# Side-chain changes in a minibinder against a plasmid maintenance killer protein

The starting design was a 79-residue minibinder that laid two helices against a cyanobacterial protein of the plasmid maintenance system killer family, or possibly one domain of it.

Target sequence: MIRSAGDKRTKRFLEGDRVKECEQISRKAQLLLRQLNRAKTLQDVSSPRYNRLHQLKGELKEFYSLSIDKQYRIIFRWDSENGDAHDVGITDYH

Starting binder: MSEKEKKIIRLIYAFEIHSEQFAEAIPYALSAALKPSSSSSSPSGSDDDIMDFIFDAFDDHFDFFRDMFKEIKKELEKD

The predicted pose of the binder on its target:
Amino acid sequence: MIRSAGDKRTKRFLEGDRVKECEQISRKAQLLLRQLNRAKTLQDVSSPRYNRLHQLKGELKEFYSLSIDKQYRIIFRWDSENGDAHDVGITDYH
Amino acid sequence: MSEKEKKIIRLIYAFEIHSEQFAEAIPYALSAALKPSSSSSSPSGSDDDIMDFIFDAFDDHFDFFRDMFKEIKKELEKD
Repeated sequence: MIRSAGDKRTKRFLEGDRVKECEQISRKAQLLLRQLNRAKTLQDVSSPRYNRLHQLKGELKEFYSLSIDKQYRIIFRWDSENGDAHDVGITDYH
Repeated sequence: MSEKEKKIIRLIYAFEIHSEQFAEAIPYALSAALKPSSSSSSPSGSDDDIMDFIFDAFDDHFDFFRDMFKEIKKELEKD
């Protein structure tokens, strides 16, 4: 379950507000976020494979990534003991 | 609500999400394939790459749907 957003833009998007910067990806992002919010394990978001679930490296090593498209992704920390996602953010990774 | 009912409802929600994901992915990939070759923002490099993505997406979602319906059938046949 999603427990927190990592930034205000993502928080507004999760609350159902229209976010102008996210309008072009809004549907795909909403679908991924709904999938993440209902997940009990990381395996629940690993399918379909085009989600490209993977762990980030370096300073973000606690974070996982789900692809929205070629430009945008969802990042989050995963608490495997409780099945919760924290610091959820929509970001580009160009 | 019983544990059986909770499990079936979770499967119904997962079916909804996967169905909407599939409905989004295929038209998007096909639309990218129809764009002029001068578009560098196209997600596909060739028609074979687009078709590979479409078949992989179909297989992934179909496997999920098949497994999910098997699980629903099994839950409905309990007791």

The binder's first helix ran along target Arg27, Leu31, Arg34, Gln35 and Arg38. Its second covered target Pro48, Arg49 and Tyr50, with that tyrosine meeting both helices. Below, residues belong to the binder unless assigned to the target.

Every structure, and every gain, loss or neutral effect, is a computational estimate rather than a measurement.

## 1. Y28E/D67E

Neither Tyr28 in the first helix nor Asp67 in the second had a steady target contact. Replacing both with glutamate was predicted to be beneficial, and this variant became the current lead.

Glu28 formed a salt bridge with target Lys28, while Glu67 made no lasting contact. Asp56 gained a bridge to target Arg49, and Glu24 lost its own to target Arg27. The new charge pair at Glu28 probably helped, though neither change was tested alone.

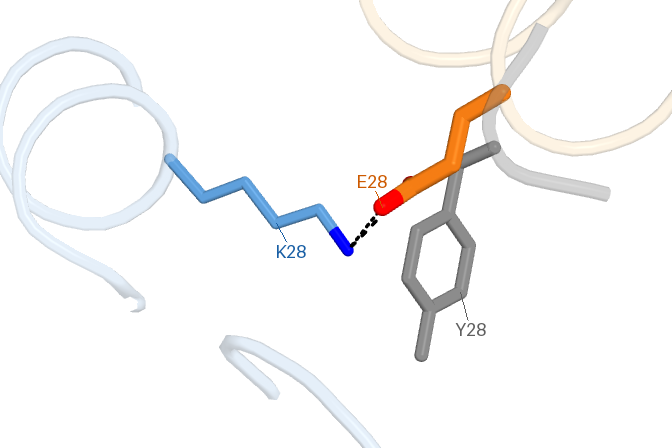
Y28E beside target Lys28, with the old side chain gray, the new one orange and the target blue, as in all close-ups. Each close-up shows one of several predicted models, with close polar atoms joined by dashes; the text follows the consensus of the predictions, so the two can differ.

## 2. F53N

Phe53, in the second helix, rested against target Tyr50. With asparagine there, the modelled interaction became much weaker, and the binder could not be placed reliably. A small polar amide probably could not replace the broad nonpolar surface that phenylalanine offered the tyrosine ring.

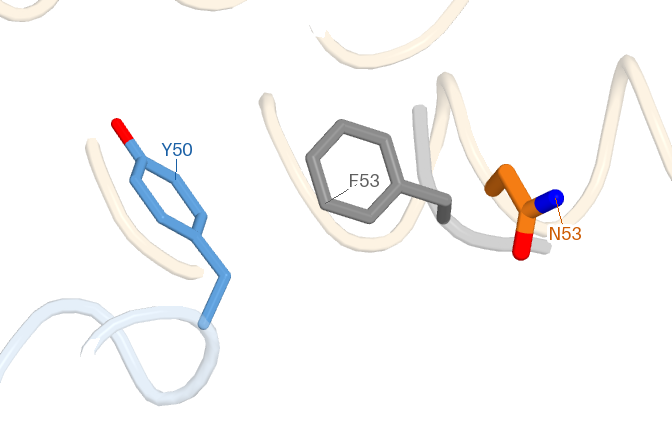
F53N and target Tyr50, with the variant laid onto the earlier pose.

## 3. E24D/H61W

Glu24 grazed target Arg27, Lys28 and Leu31. His61 lay against target Pro48 and Tyr50 and hydrogen-bonded to the latter. The pair of changes was predicted to be strongly deleterious, leaving no trustworthy model of the complex. Tryptophan may have been too bulky for the histidine's place, although the shorter acid could also have contributed.

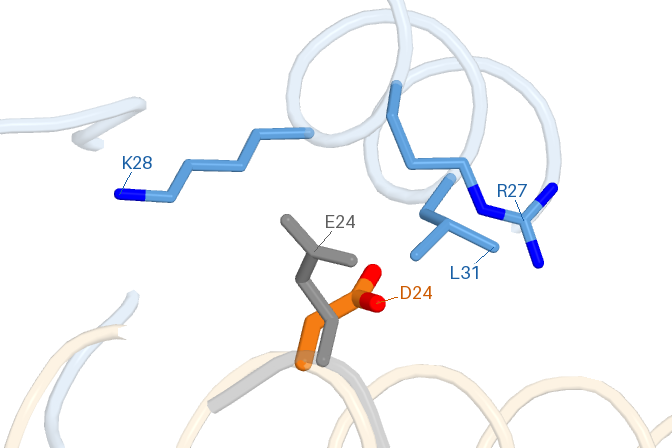
E24D near target Arg27, Lys28 and Leu31, overlaid on the earlier pose.

## 4. Q21F/D56A

Gln21, in the first helix, touched target Leu31 and hydrogen-bonded to target Gln35. Asp56 lay along target Arg49 in a salt bridge. Changing both made the modelled interaction far weaker.

Phe21 reached target Lys28, Leu31, Leu32, Gln35 and Pro48 but lacked the hydrogen bond, and Ala56 lost hold of the arginine. Arg10 gained a bridge to target Asp44, while Glu28 lost its bridge. Broader nonpolar contact apparently did not repay the lost polar pairings.

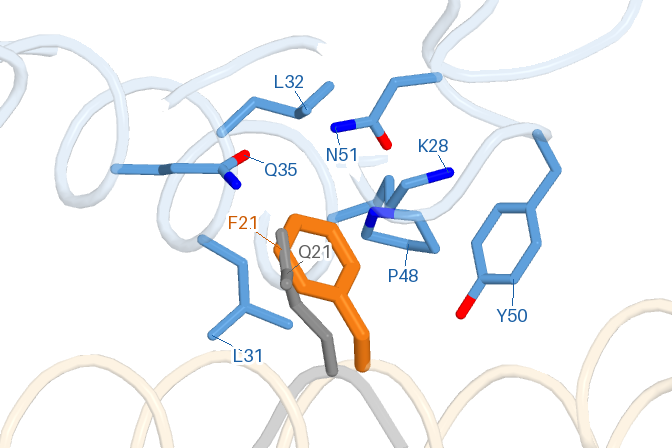
Q21F among target Lys28, Leu31, Leu32, Gln35, Pro48, Tyr50 and Asn51.

## 5. E24T/A25Q

These neighbors in the first helix faced different patches: Glu24 brushed target Arg27, Lys28 and Leu31, and Ala25 sat against target Tyr50. The predicted effect was severely deleterious, and the binder's position became uncertain. Glutamine may have crowded the tyrosine, while threonine removed a favorable charge and generally suits helices less well.

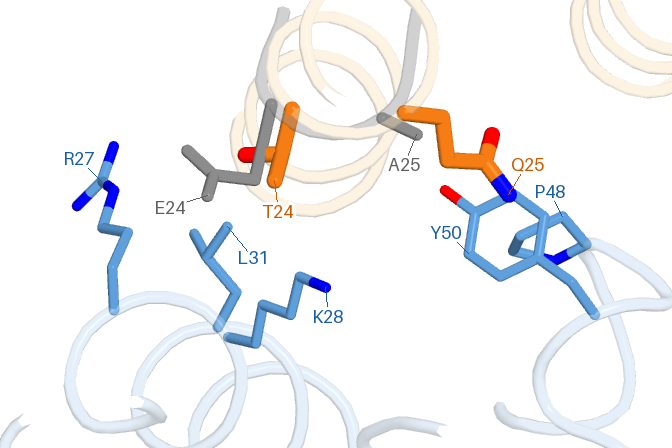
E24T/A25Q superposed on the earlier pose, with target Arg27, Lys28, Leu31, Pro48 and Tyr50.

## 6. E28Q/H61N

Glu28 paired with target Lys28, and His61 met target Pro48 and hydrogen-bonded to target Tyr50. With amides at both positions, the modelled interaction weakened sharply and no dependable arrangement emerged. Glutamine cannot form a salt bridge, and asparagine lacks histidine's ring and reach, so either loss might have been responsible.

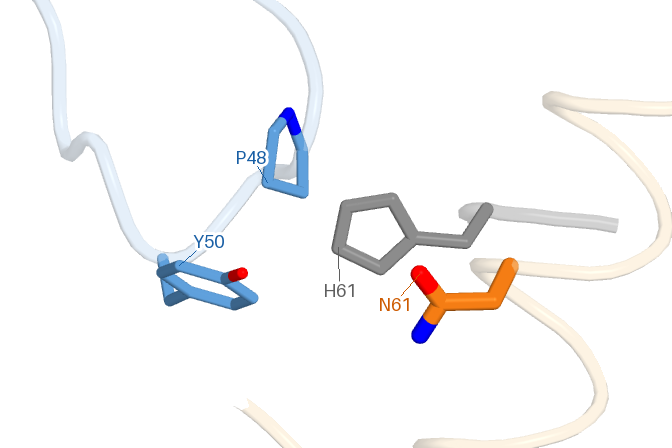
H61N with target Pro48 and Tyr50, placed on the earlier pose.

## 7. E16I/D56L

Glu16 in the first helix formed a salt bridge with target Arg34, as Asp56 did with target Arg49. Making both hydrophobic was predicted to be highly deleterious. The complex was too uncertain to interpret, but leaving the arginines without these acidic partners was a likely cost.

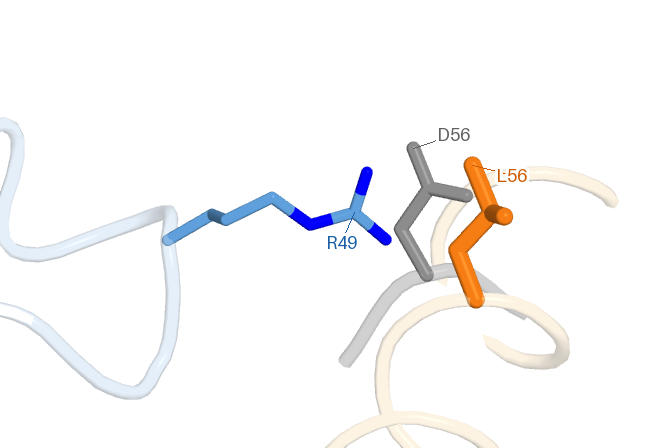
D56L beside target Arg49, overlaid on the earlier pose.

## 8. Q21I/H61Y

Gln21 and His61 supplied hydrogen bonds from different helices, to target Gln35 and Tyr50 respectively. This variant's modelled interaction was much weaker, with no credible placement. Isoleucine cannot make a side-chain hydrogen bond, and tyrosine holds its polar group farther out than histidine, so both links may have suffered.

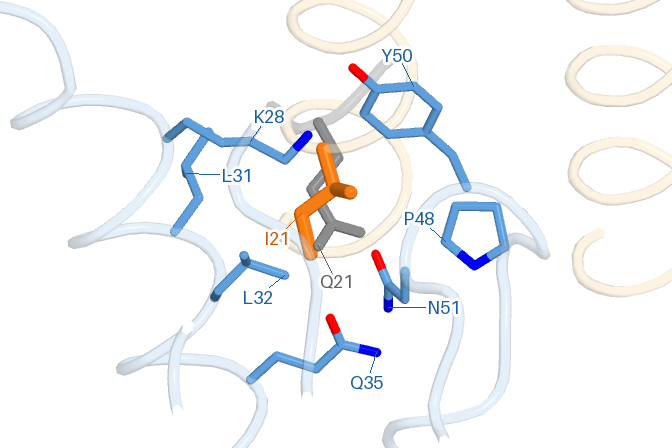
Q21I with target Lys28, Leu31, Leu32, Gln35, Pro48, Tyr50 and Asn51.

## 9. R10D/F53L

Arg10, in the first helix, touched target Lys40 despite their like charges, and Phe53 leaned on target Tyr50. Together the changes were predicted to be strongly deleterious, and the binding geometry was unresolved. Any benefit from reversing the charge was evidently outweighed, perhaps because leucine, like asparagine before it, lacked an aromatic ring.

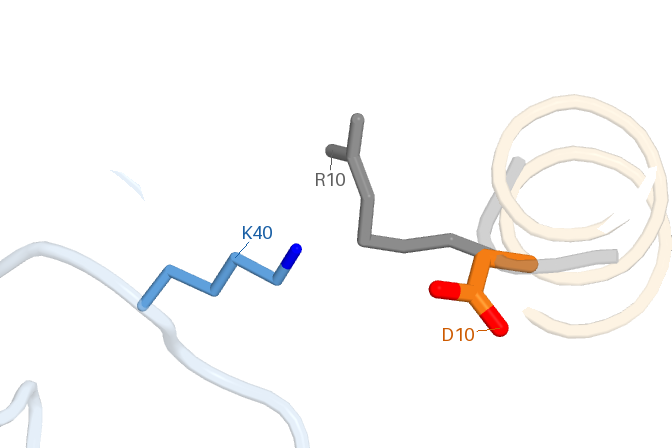
R10D and target Lys40, superposed on the earlier pose.

## 10. F22Y/A57L

Phe22 in the first helix only skimmed target Tyr50, whereas Ala57 in the second sat directly against it. Enlarging both greatly weakened the modelled interaction and left the pose in doubt. There may have been little room around the target's ring for either leucine or an added hydroxyl.

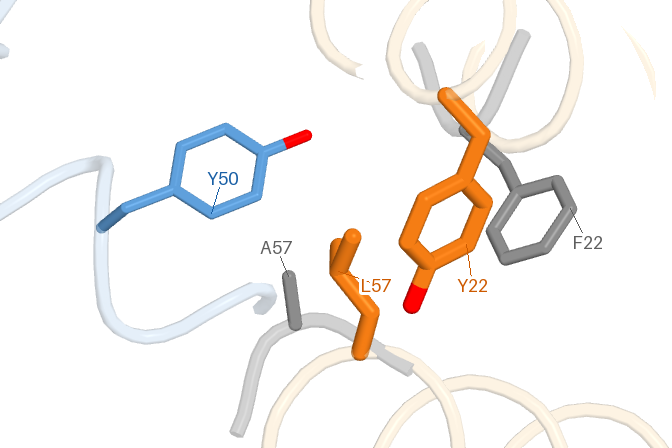
F22Y/A57L around target Tyr50, laid onto the earlier pose.

## 11. Y13D

Tyr13, in the first helix, lay against target Arg38. Aspartate in its place strengthened the modelled interaction, and the variant became the current lead.

Asp13 made only slight contact with that arginine. His18 gained a hydrogen bond to target Ser47 and contact with target Pro48, while His61 lost its contacts with target Pro48 and Tyr50. These shifts did not clearly explain the gain, though negative charge near target Arg34 and Arg38 plausibly helped.

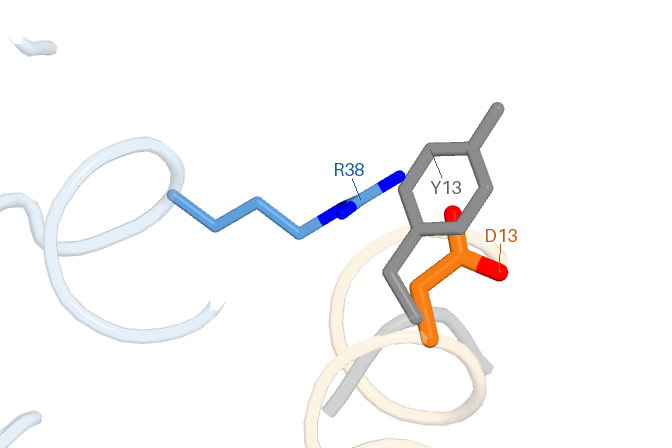
Y13D beside target Arg38.

## 12. Q21I/F64Y

In the current lead, Gln21 touched target Leu31 and Pro48, hydrogen-bonded to target Gln35 and shared a backbone hydrogen bond with target Tyr50. Phe64, in the second helix, grazed target Ser47. The combination was predicted to be very deleterious.

Ile21 contacted target Leu31, Gln35 and Pro48 without either hydrogen bond, and Glu28 came near the like charge of target Asp69. Tyr64 still only brushed the serine, making position 21 the likelier cause.

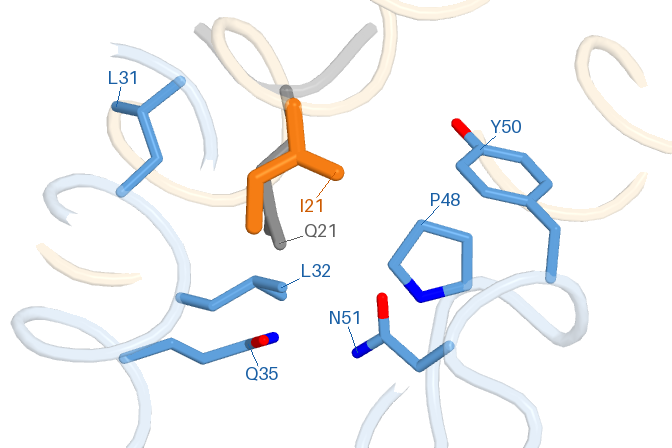
Q21I amid target Leu31, Leu32, Gln35, Pro48, Tyr50 and Asn51.

## 13. Q21I

Here Gln21, with its hydrogen bonds to target Gln35 and Tyr50, was the only residue changed. The modelled interaction became far weaker.

Ile21 nestled against target Leu31, Pro48 and Tyr50 but made neither bond. This change was thus sufficient for a large loss. Together with the phenylalanine variant, it suggested that the site needed hydrogen bonding as well as filling.

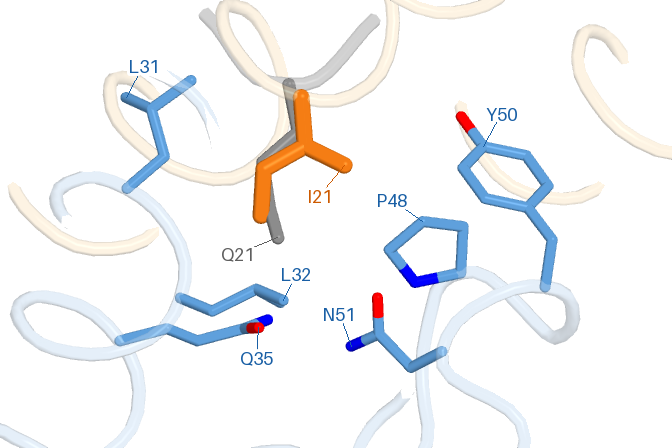
The single change Q21I, with target Leu31, Leu32, Gln35, Pro48, Tyr50 and Asn51.

## 14. E20G/E75V

Glu20, in the first helix, bridged target Arg27 and Arg34 and touched target Leu31. Glu75, in the second, had no steady target contact. The double change was predicted to be beneficial and was carried forward.

Gly20 retained only marginal contact with target Arg27 and Leu31, and Val75 had no steady partner. Asp13 and Glu16 now bridged target Arg34, and Asp59 bridged target Arg49, while His18 lost its contacts with target Ser47 and Pro48. Removing Glu20 may have freed the arginine for neighboring acids, but neither change was isolated.

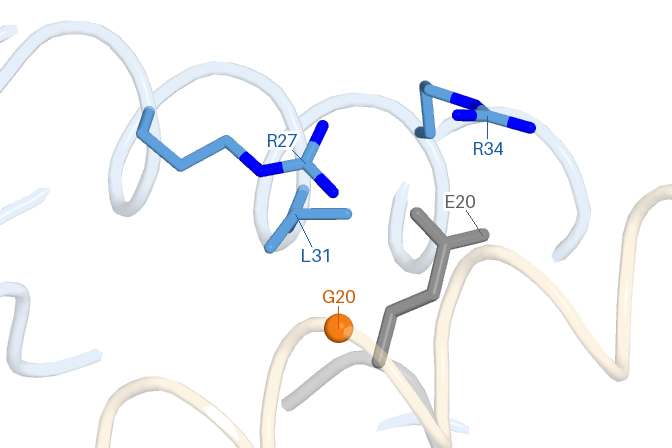
E20G with target Arg27, Leu31 and Arg34.

## 15. R10K/S41W

Arg10 shared a backbone hydrogen bond with target Arg38, and Ser41, in the loop between the helices, had no steady contact. The modelled interaction weakened drastically, and no reliable complex was obtained. Lysine may have reproduced arginine's bonding poorly, or tryptophan may have disturbed the loop; the contacts could not settle the cause.

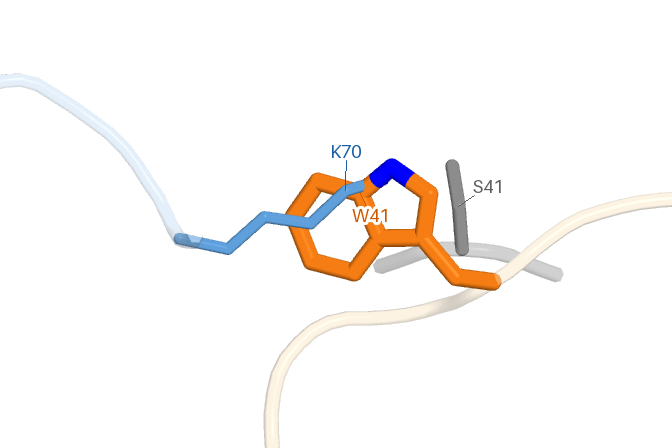
S41W and target Lys70, overlaid on the earlier pose.

## 16. F64Y

Phe64 had no steady target contact in the current lead. Adding a hydroxyl was predicted to be roughly neutral, and the change was not kept. Tyr64 just reached target Arg38, probably too lightly to matter. This fitted Q21I being the main liability in variant 12.

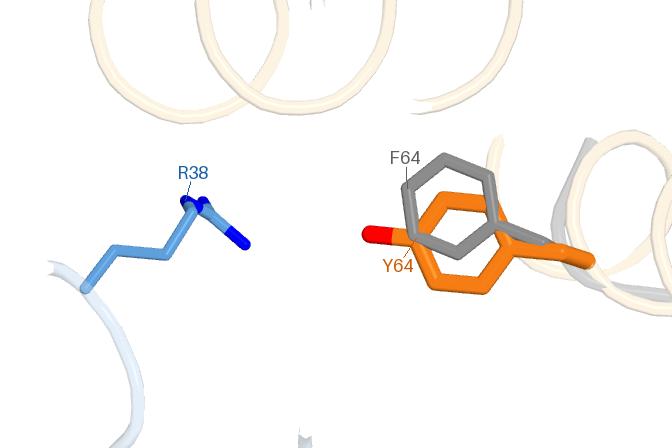
F64Y near target Arg38.

## The resulting design and what the target favors

The best design overall was variant 14, carrying Y13D/E20G/Y28E/D67E/E75V. It was predicted to be far better than the start, with a confidently modelled interface.

Final binder: MSEKEKKIIRLIDAFEIHSGQFAEAIPEALSAALKPSSSSSSPSGSDDDIMDFIFDAFDDHFDFFREMFKEIKKVLEKD

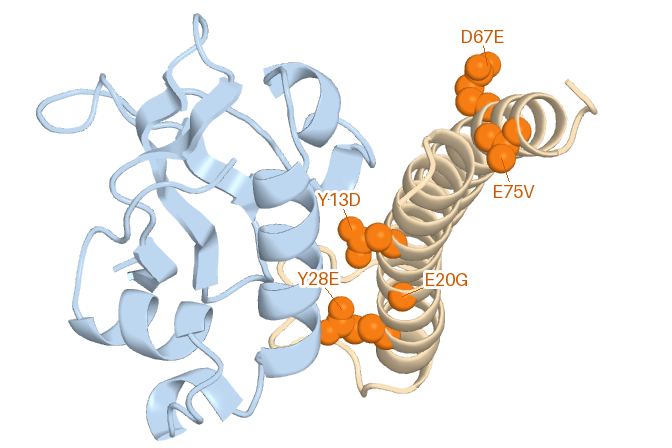
The final complex, with the target pale blue, the binder pale orange and side chains that differ from the start as orange spheres.

The predictions favored acids facing the target's basic residues. Asp13 paired with target Arg34 and Arg38, Glu16 with target Arg34, Glu28 with target Lys28, and Asp56, Asp59 and Asp60 with target Arg49. Placement seemed to matter more than total charge, since the bridges from Glu20 were dispensable.

At the center, the models favored glutamine at 21, hydrogen-bonded to target Gln35 and Tyr50, with nonpolar Ile17 against target Arg34, Gln35 and Arg38. Around target Tyr50 they favored aromatic Phe53, small Ala25 and Ala57, and His61, whose hydrogen bond was present again in the final model.

The clearest changes to avoid were isoleucine at 21 and asparagine at 53, each strongly deleterious alone in the predictions. Enlarging the alanines, replacing Arg10, Glu24 or His61, and removing the charge at 16, 28 or 56 also appeared unfavorable, but that evidence came only from paired changes.